Student: The target is an RNA binding protein from Staphylococcus saccharolyticus.

Target sequence: MLSGKQMRYLRSLAHKIDPTFHVGKGGMNGNMTKQINEILKNHELVKIHILQNNFDDKNDLAQELASATQSELVQVIGSMIVLYKEVENNKEITLP

Starting minibinder: MEVIADEEYPGGFYIFAMAEFDDNTDRWVVQVEVGNDEEPGAPPPPELLRRAREIALRFAREQPQRVRTEFFLN

Predicted complex (target, then binder):
């Protein structure tokens, strides 16, 4: 579990990264979960862009994505979701 | 996505604010969080609440687009 300071640190790092995944029509599916998990193996922080035509309920989608990938939900702001998952190998982020 | 405030205050209080342009609604979203790292849930002094609102208003004045502001107390 992440502390409030750790969460804010991760949010500050997230402004520096570009989204590497987009969620479109159909919402979440198993292929999507696999693709996000592959990104999380190599990068502890991932930013996901949600496209408009599915989505009055971005917070629910964000919680589903975090649960499905066994990651921490760092932020939901605008159309962006940020997830964090610590890795044993290729660790890139040192939490305060 | 931009950090527009990251301020620490005596007694463990903080203000943290971010802004992101939401291309789904063509407006900025500003999230302003006021909280306490030493005593979570401690009520912030009124001047911190005023400062938090000022941060959001200042950002909104600087943008030609509409701004939605979301406030959080932690």
């Amino acid at each position: 579990m992440l502390s409030g300071k750790q969460m804010r640190y991760l949010r500050s790092l997230a402004h520096k990264i570009d989204p590497t995944f987009h969620v479109g029509k159909g919402g979440m599916n198993g292929n999507m979960t696999k693709q996000i998990n592959e990104i999380l193996k190599n990068h502890e922080l991932v930013k996901i862009h949600i496209l408009q035509n599915n989505f009055d309920d971005k917070n629910d989608l964000a919680q589903e994505l975090a649960s499905a990938t066994q990651s921490e939900l760092v932020q939901v702001i605008g159309s962006m979701i940020v997830l964090y998952k610590e890795v044993e190998n290729n660790k890139e982020i040192t939490l305060p | 996505m931009e950090v527009i405030a990251d301020e620490e205050y005596p007694g463990g209080f903080y203000i943290f604010a971010m802004a992101e342009f939401d291309d789904n609604t063509d407006r900025w979203v500003v999230q302003v969080e006021v909280g306490n790292d030493e005593e979570p849930g401690a009520p912030p002094p009124p001047e911190l609440l005023r400062r938090a609102r000022e941060i959001a208003l200042r950002f909104a004045r600087e943008q030609p687009q509409r701004v939605r502001t979301e406030f959080f107390l932690n």

Tutor: Every structure and effect here is computed, and none has experimental confirmation.

Student: Does Q31G make the binder stick better to the target?

Tutor: No, predicted binding is far worse. Gln31, on the binder's third strand, hydrogen-bonds to the target's Gln75 and Val76 backbone and rests against Ile77. Glycine only grazes Ile77, and the binder's Asn24 also loses a hydrogen bond to Ser79. The long polar side chain seems to anchor this strand.

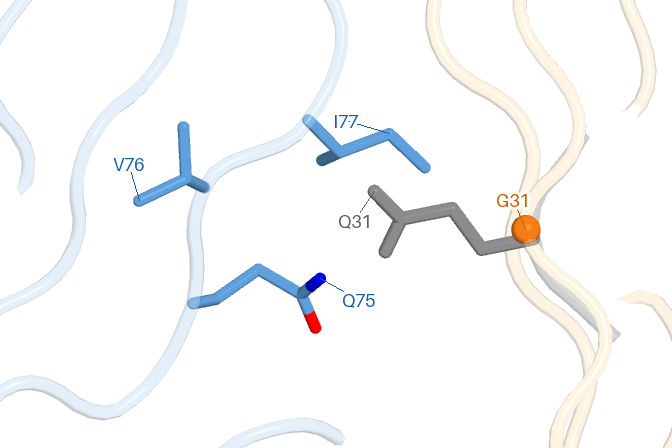
Q31G by the target's Gln75, Val76 and Ile77, with the old side chain gray, the new orange and target residues blue. Each close-up shows one of several predicted models, with close polar atoms joined by dashes; some don't hold up in repeat predictions, and the text doesn't count them.

Student: Briefly: N24D and binding?

Tutor: The prediction is that it impairs it. Asn24, in a binder loop, hydrogen-bonds to the target's Ile50 backbone and Ser79. Aspartate trades those for a bond to the Gln52 backbone and a salt bridge with Lys58. Losing the amide's hydrogen-bond donor may cost more than the charge gains.

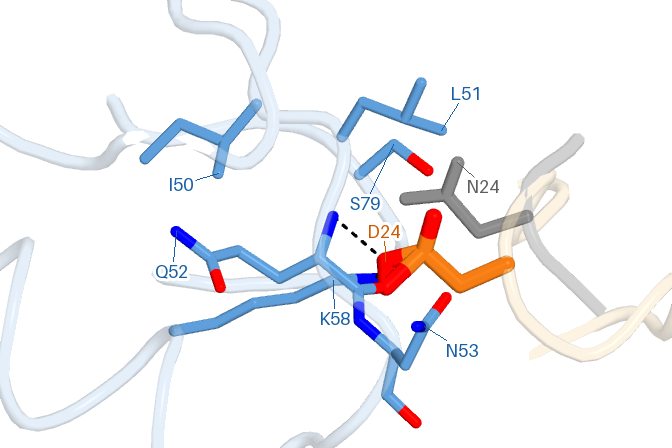
N24D near the target's Ile50, Gln52, Lys58 and Ser79.

Student: Following F16E, how does the binder compare with the baseline, the best design so far?

Tutor: It is predicted to bind worse. Phe16, on the second strand, lies against the target's helical Arg8 and Arg11. Glutamate forms a salt bridge with Arg11, but the ring's packing disappears and the binder's Met1 and Val3 shed contacts. These arginines apparently prefer a broad surface here.

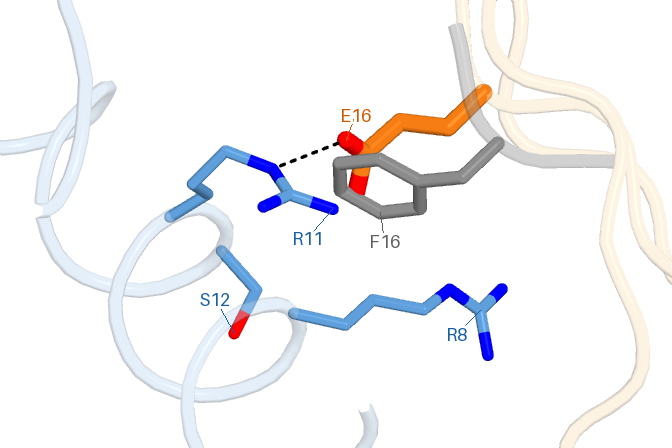
F16E beside the target's Arg8, Arg11 and Ser12.

Student: How does the variant with V3M and V29I compare in affinity?

Tutor: It outperforms the baseline in the prediction, so both substitutions carry forward. On the first strand, Met3 keeps valine's contact with the target's Ser12 and also reaches His15. Ile29, like valine, sits against the target's Ile77 and Gly78. Larger hydrophobic side chains may fit more snugly, though neither can be credited alone.

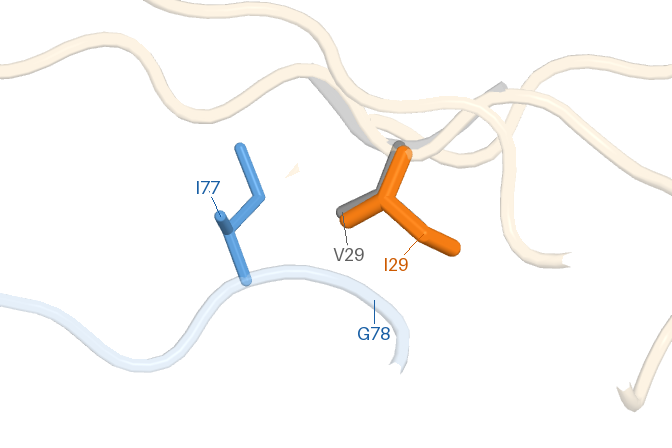
V29I against the target's Ile77 and Gly78.

Student: What is the expected affinity change for A42E?

Tutor: None to speak of. Neither alanine nor glutamate at this loop position makes lasting contact with the target, so Ala42 stays.

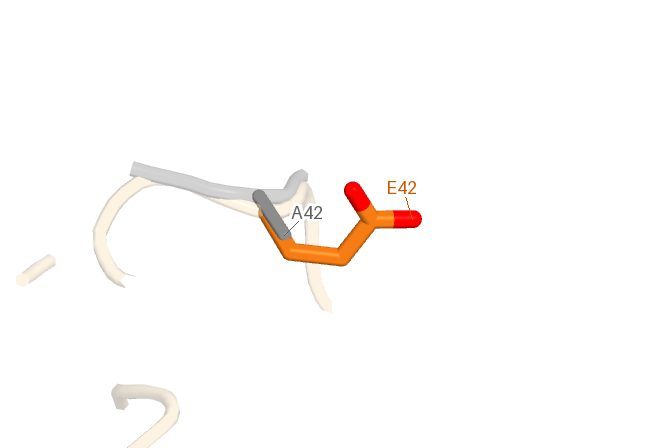
A42E, with no target residue close enough to draw.

Student: Does D37G strengthen binding?

Tutor: No, computed binding is much weaker. Asp37, in a binder loop, touches the target's Lys5 and forms a salt bridge with Arg8. Glycine does neither, and the binder's Tyr14 loses its hydrogen bond to Arg8. The binder's Glu8 pairs with that arginine instead, apparently a poor replacement.

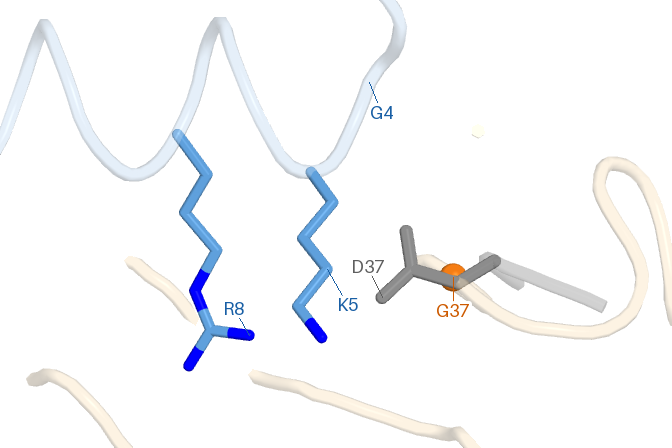
D37G near the target's Gly4, Lys5 and Arg8.

Student: And D23E?

Tutor: No real effect is predicted. Both acids hydrogen-bond from this loop to the target's His49, so the extra length seems tolerated. The baseline keeps Asp23.

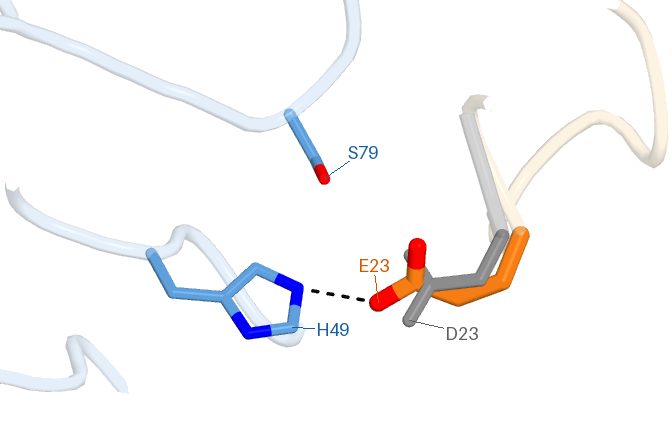
D23E near the target's His49 and Ser79.

Student: After M1R with E33N, how does the binder compare?

Tutor: It is modelled to bind worse. Met1 nestles among the target's His15, Lys47, Gln75, Ile77 and Met80. Arginine gives up that packing for backbone hydrogen bonds and a salt bridge with the target's Asp18, and brings positive charge near Lys47. On the third strand, Asn33 loses glutamate's salt bridge with the target's Arg11. Either substitution could be responsible.

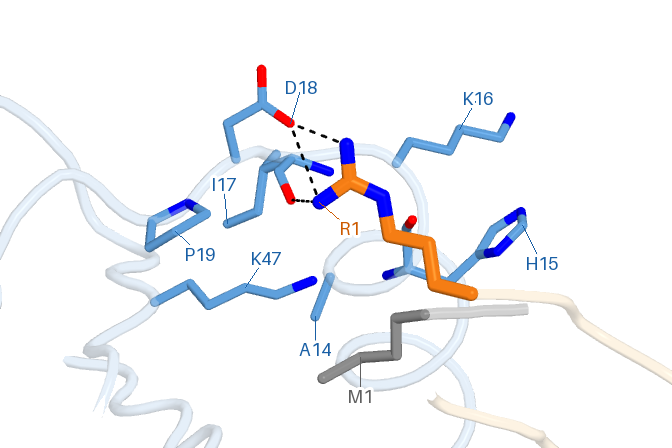
M1R near the target's His15, Ile17, Asp18 and Lys47.

Student: How does Y14W compare in affinity?

Tutor: It falls short of the baseline in the prediction. Tyr14, on the second strand, both leans on the target's Arg8 and hydrogen-bonds to it. Tryptophan keeps only the packing, so the missing hydroxyl or the bulkier ring may explain the drop.

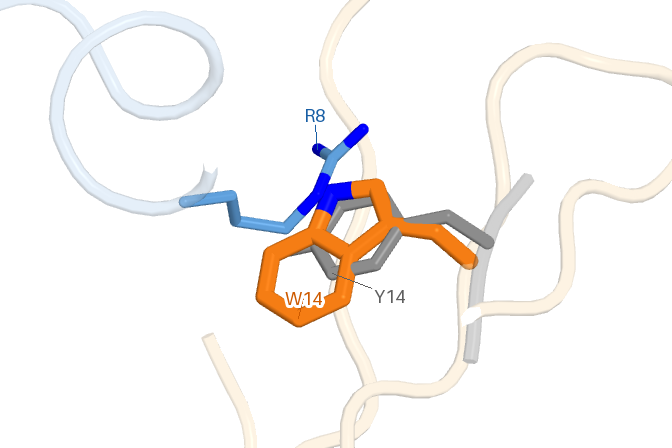
Y14W beside the target's Arg8.

Student: What change is expected from N24L with E33S?

Tutor: Hardly any, and neither is kept. Leucine replaces Asn24's hydrogen bonds with packing against the target's Leu51, Gln52, Asn53 and Ser79. Ser33 loses the salt bridge to Arg11, and the binder's Tyr14 loses its bond to Arg8. Either those bonds are dispensable or leucine's packing offsets them.

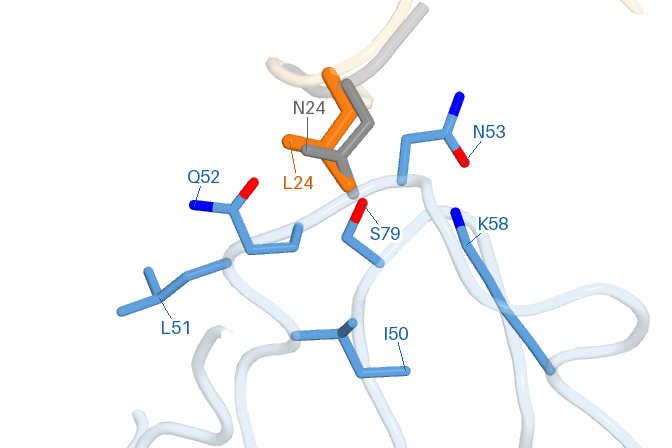
N24L near the target's Leu51, Gln52, Asn53 and Ser79.

Student: Does M18I help the binder stick?

Tutor: No, predicted binding gets worse. Met18, on the second strand, touches the target's His15. Isoleucine keeps that and adds Gln75, but the binder's Met1 loses Gln75 and Ile77, and Tyr14 loses its hydrogen bond. The branched side chain may disturb its neighbors.

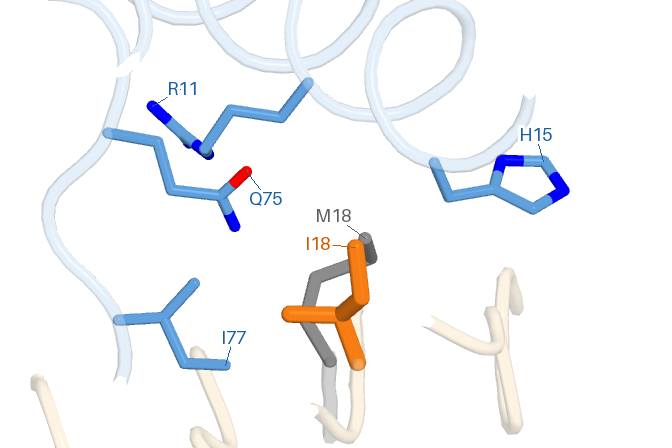
M18I near the target's Arg11, His15, Gln75 and Ile77.

Student: Briefly: E20I?

Tutor: It severely impairs modelled binding. Glu20, on the second strand, lies against the target's Ile77 and Met80, and so does isoleucine, so its own contacts don't explain the loss. The binder's Met1 again leaves Gln75 and Ile77, which may reflect crowding.

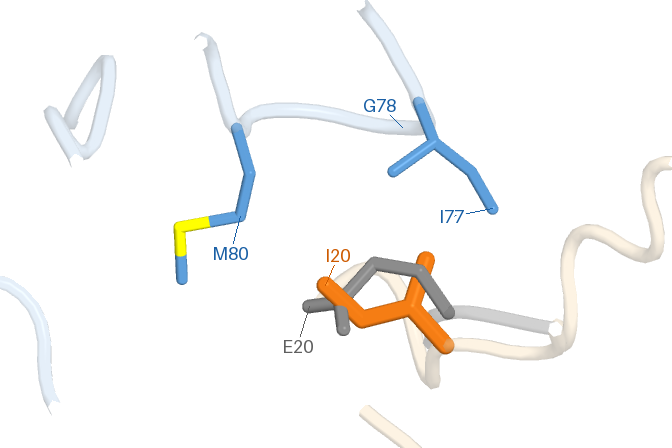
E20I against the target's Ile77, Gly78 and Met80.

Student: Following M3I with N24K, where does the binder stand?

Tutor: It is predicted to bind far worse. Ile3 keeps methionine's contacts with the target's Ser12 and His15. Lys24 hydrogen-bonds to the target's Ile50 and Leu51 backbone but loses Ser79. Positive charge near the target's Lys58 could be unfavorable, though this pair doesn't isolate a cause.

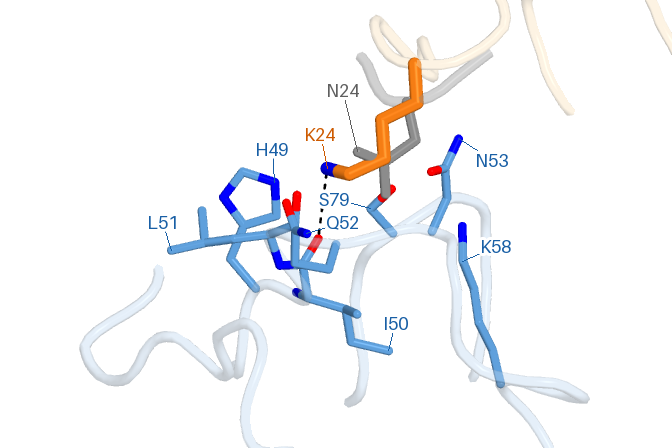
N24K near the target's Ile50, Leu51, Lys58 and Ser79.

Student: How does E20G compare in affinity?

Tutor: It beats the baseline in the prediction and replaces it. Glycine gives up glutamate's packing and only brushes the target's Ile77 and Gly78. However, the binder's Phe21 gains a backbone-to-backbone hydrogen bond with Ser79, and Met1 gains Ala14 and Val82, although Asp22 and Asn24 each lose a hydrogen bond. Removing bulk probably lets the strand settle closer, consistent with isoleucine's result.

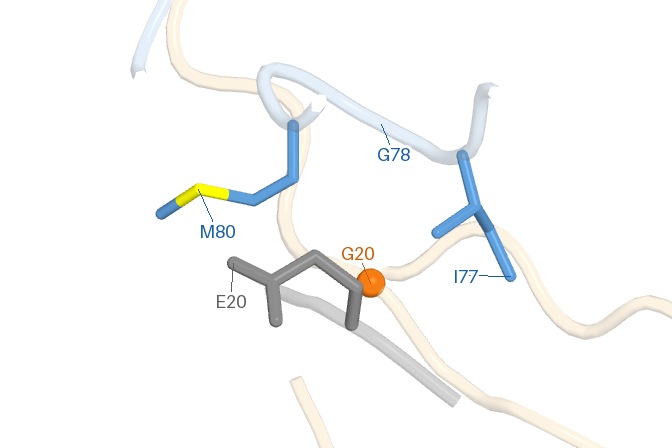
E20G by the target's Ile77, Gly78 and Met80.

Student: What is the expected change for D22A with I29V?

Tutor: A large decrease, and the binder's placement becomes too uncertain to read new contacts. In the baseline, Asp22 on the second strand forms a salt bridge with the target's Lys58 and touches Gly78, while Ile29 covers Ile77 and Gly78. Valine served in the starting design, so I suspect the lost salt bridge, without proof.

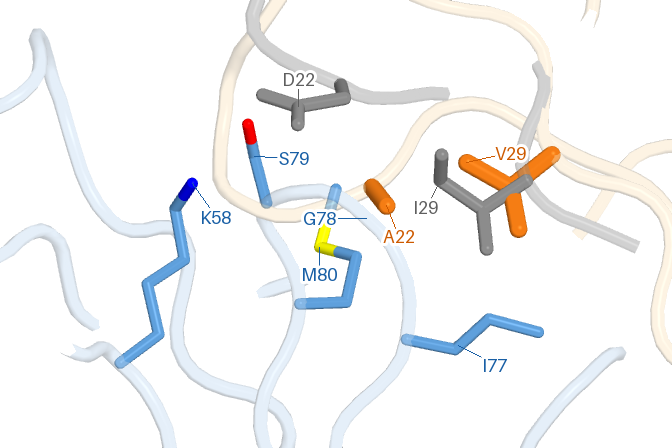
D22A and I29V laid onto the earlier design's pose, near the target's Lys58, Ile77 and Gly78.

Student: Does N24Q make the binder hold more tightly?

Tutor: Yes, it improves predicted binding and becomes the baseline. Asn24 by now only touches the target's Gln52 and bonds to the Asn53 backbone. Glutamine hydrogen-bonds to the target's Leu51, Gln52 and Asn54 backbone, plus Lys58 and Ser79, and rests on Phe55. One extra carbon seems to put the neutral amide within reach of many partners.

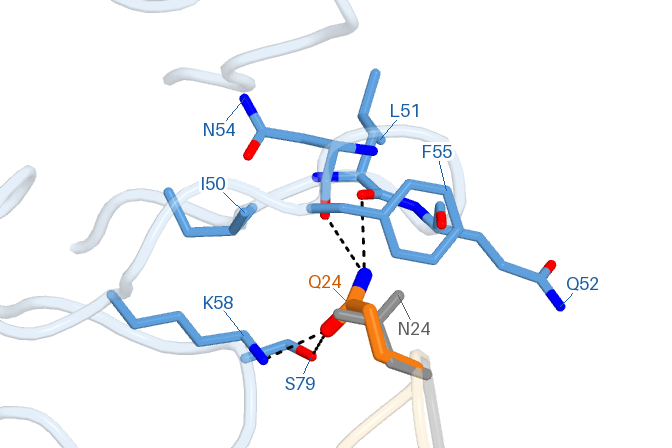
N24Q among the target's Leu51, Gln52, Asn54, Phe55, Lys58 and Ser79.

Student: And A42E on this baseline?

Tutor: Again no effect is predicted. Neither residue holds any contact with the target, and alanine stays.

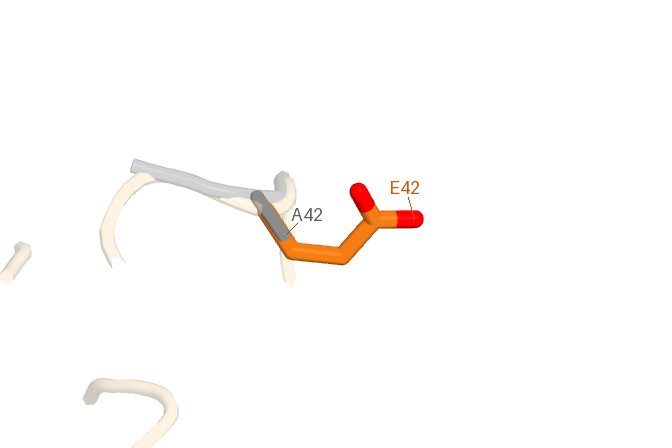
A42E, with no target residue near enough to show.

Student: After P10A with E39R, how does the binder compare?

Tutor: It is predicted to bind comparably, so neither is adopted. Position 10, on the first strand, and position 39, in a loop, have no stable target contact before or after. The binder's Gln24 loses its bonds to Leu51 and Ser79 at no evident cost.

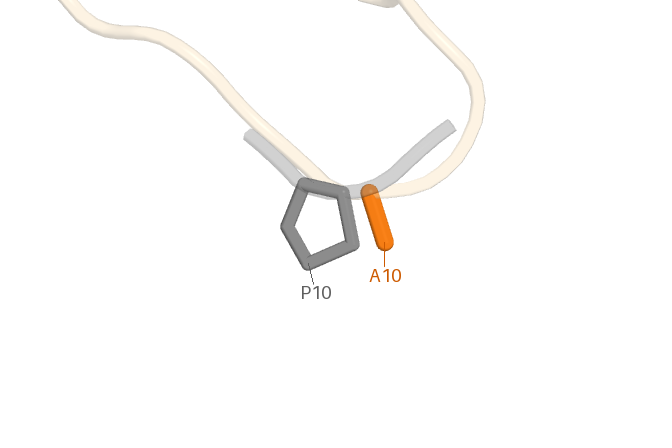
P10A, with no target residue in drawing range.

Student: Which design is best overall?

Tutor: The one carrying V3M, E20G, N24Q and V29I. Its predicted binding is far better than the start's, with a confidently modelled interface.

Final sequence: MEMIADEEYPGGFYIFAMAGFDDQTDRWIVQVEVGNDEEPGAPPPPELLRRAREIALRFAREQPQRVRTEFFLN

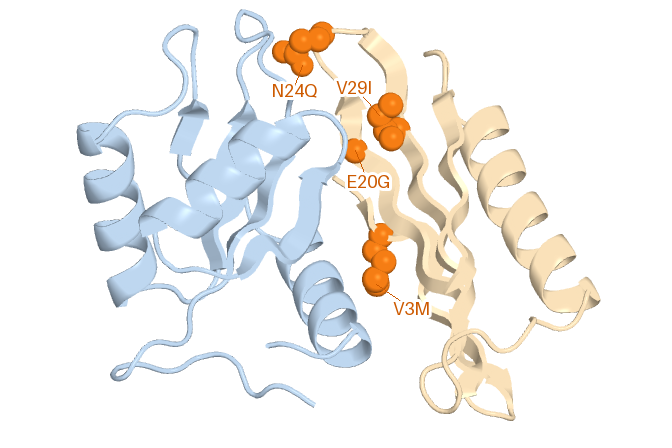
The final complex, target pale blue and binder pale orange, with side chains that differ from the start as orange spheres.

Student: What does this target want from a binder?

Tutor: Along the target's helix, the predictions favor aromatic Tyr14 and Phe16 against Arg8 and Arg11, acidic Asp37 paired with Arg8, and flexible methionines at binder positions 1, 3 and 18 around His15. Glu33's salt bridge is less clearly needed.

Along the target's stretch from Val76 to Ser79, they favor Gln31 for backbone hydrogen bonding, hydrophobic Ile29, and glycine at 20 to leave room. Nearby, they favor an acid at 23 for the target's His49, probably Asp22 for Lys58, and a long neutral amide at 24.

They disfavor glycine at binder positions 31 and 37, isoleucine at 18 and 20, tryptophan at 14, and acids at 16 and 24. Positive charge at 1 or 24 is also suspect, though seen only in paired substitutions.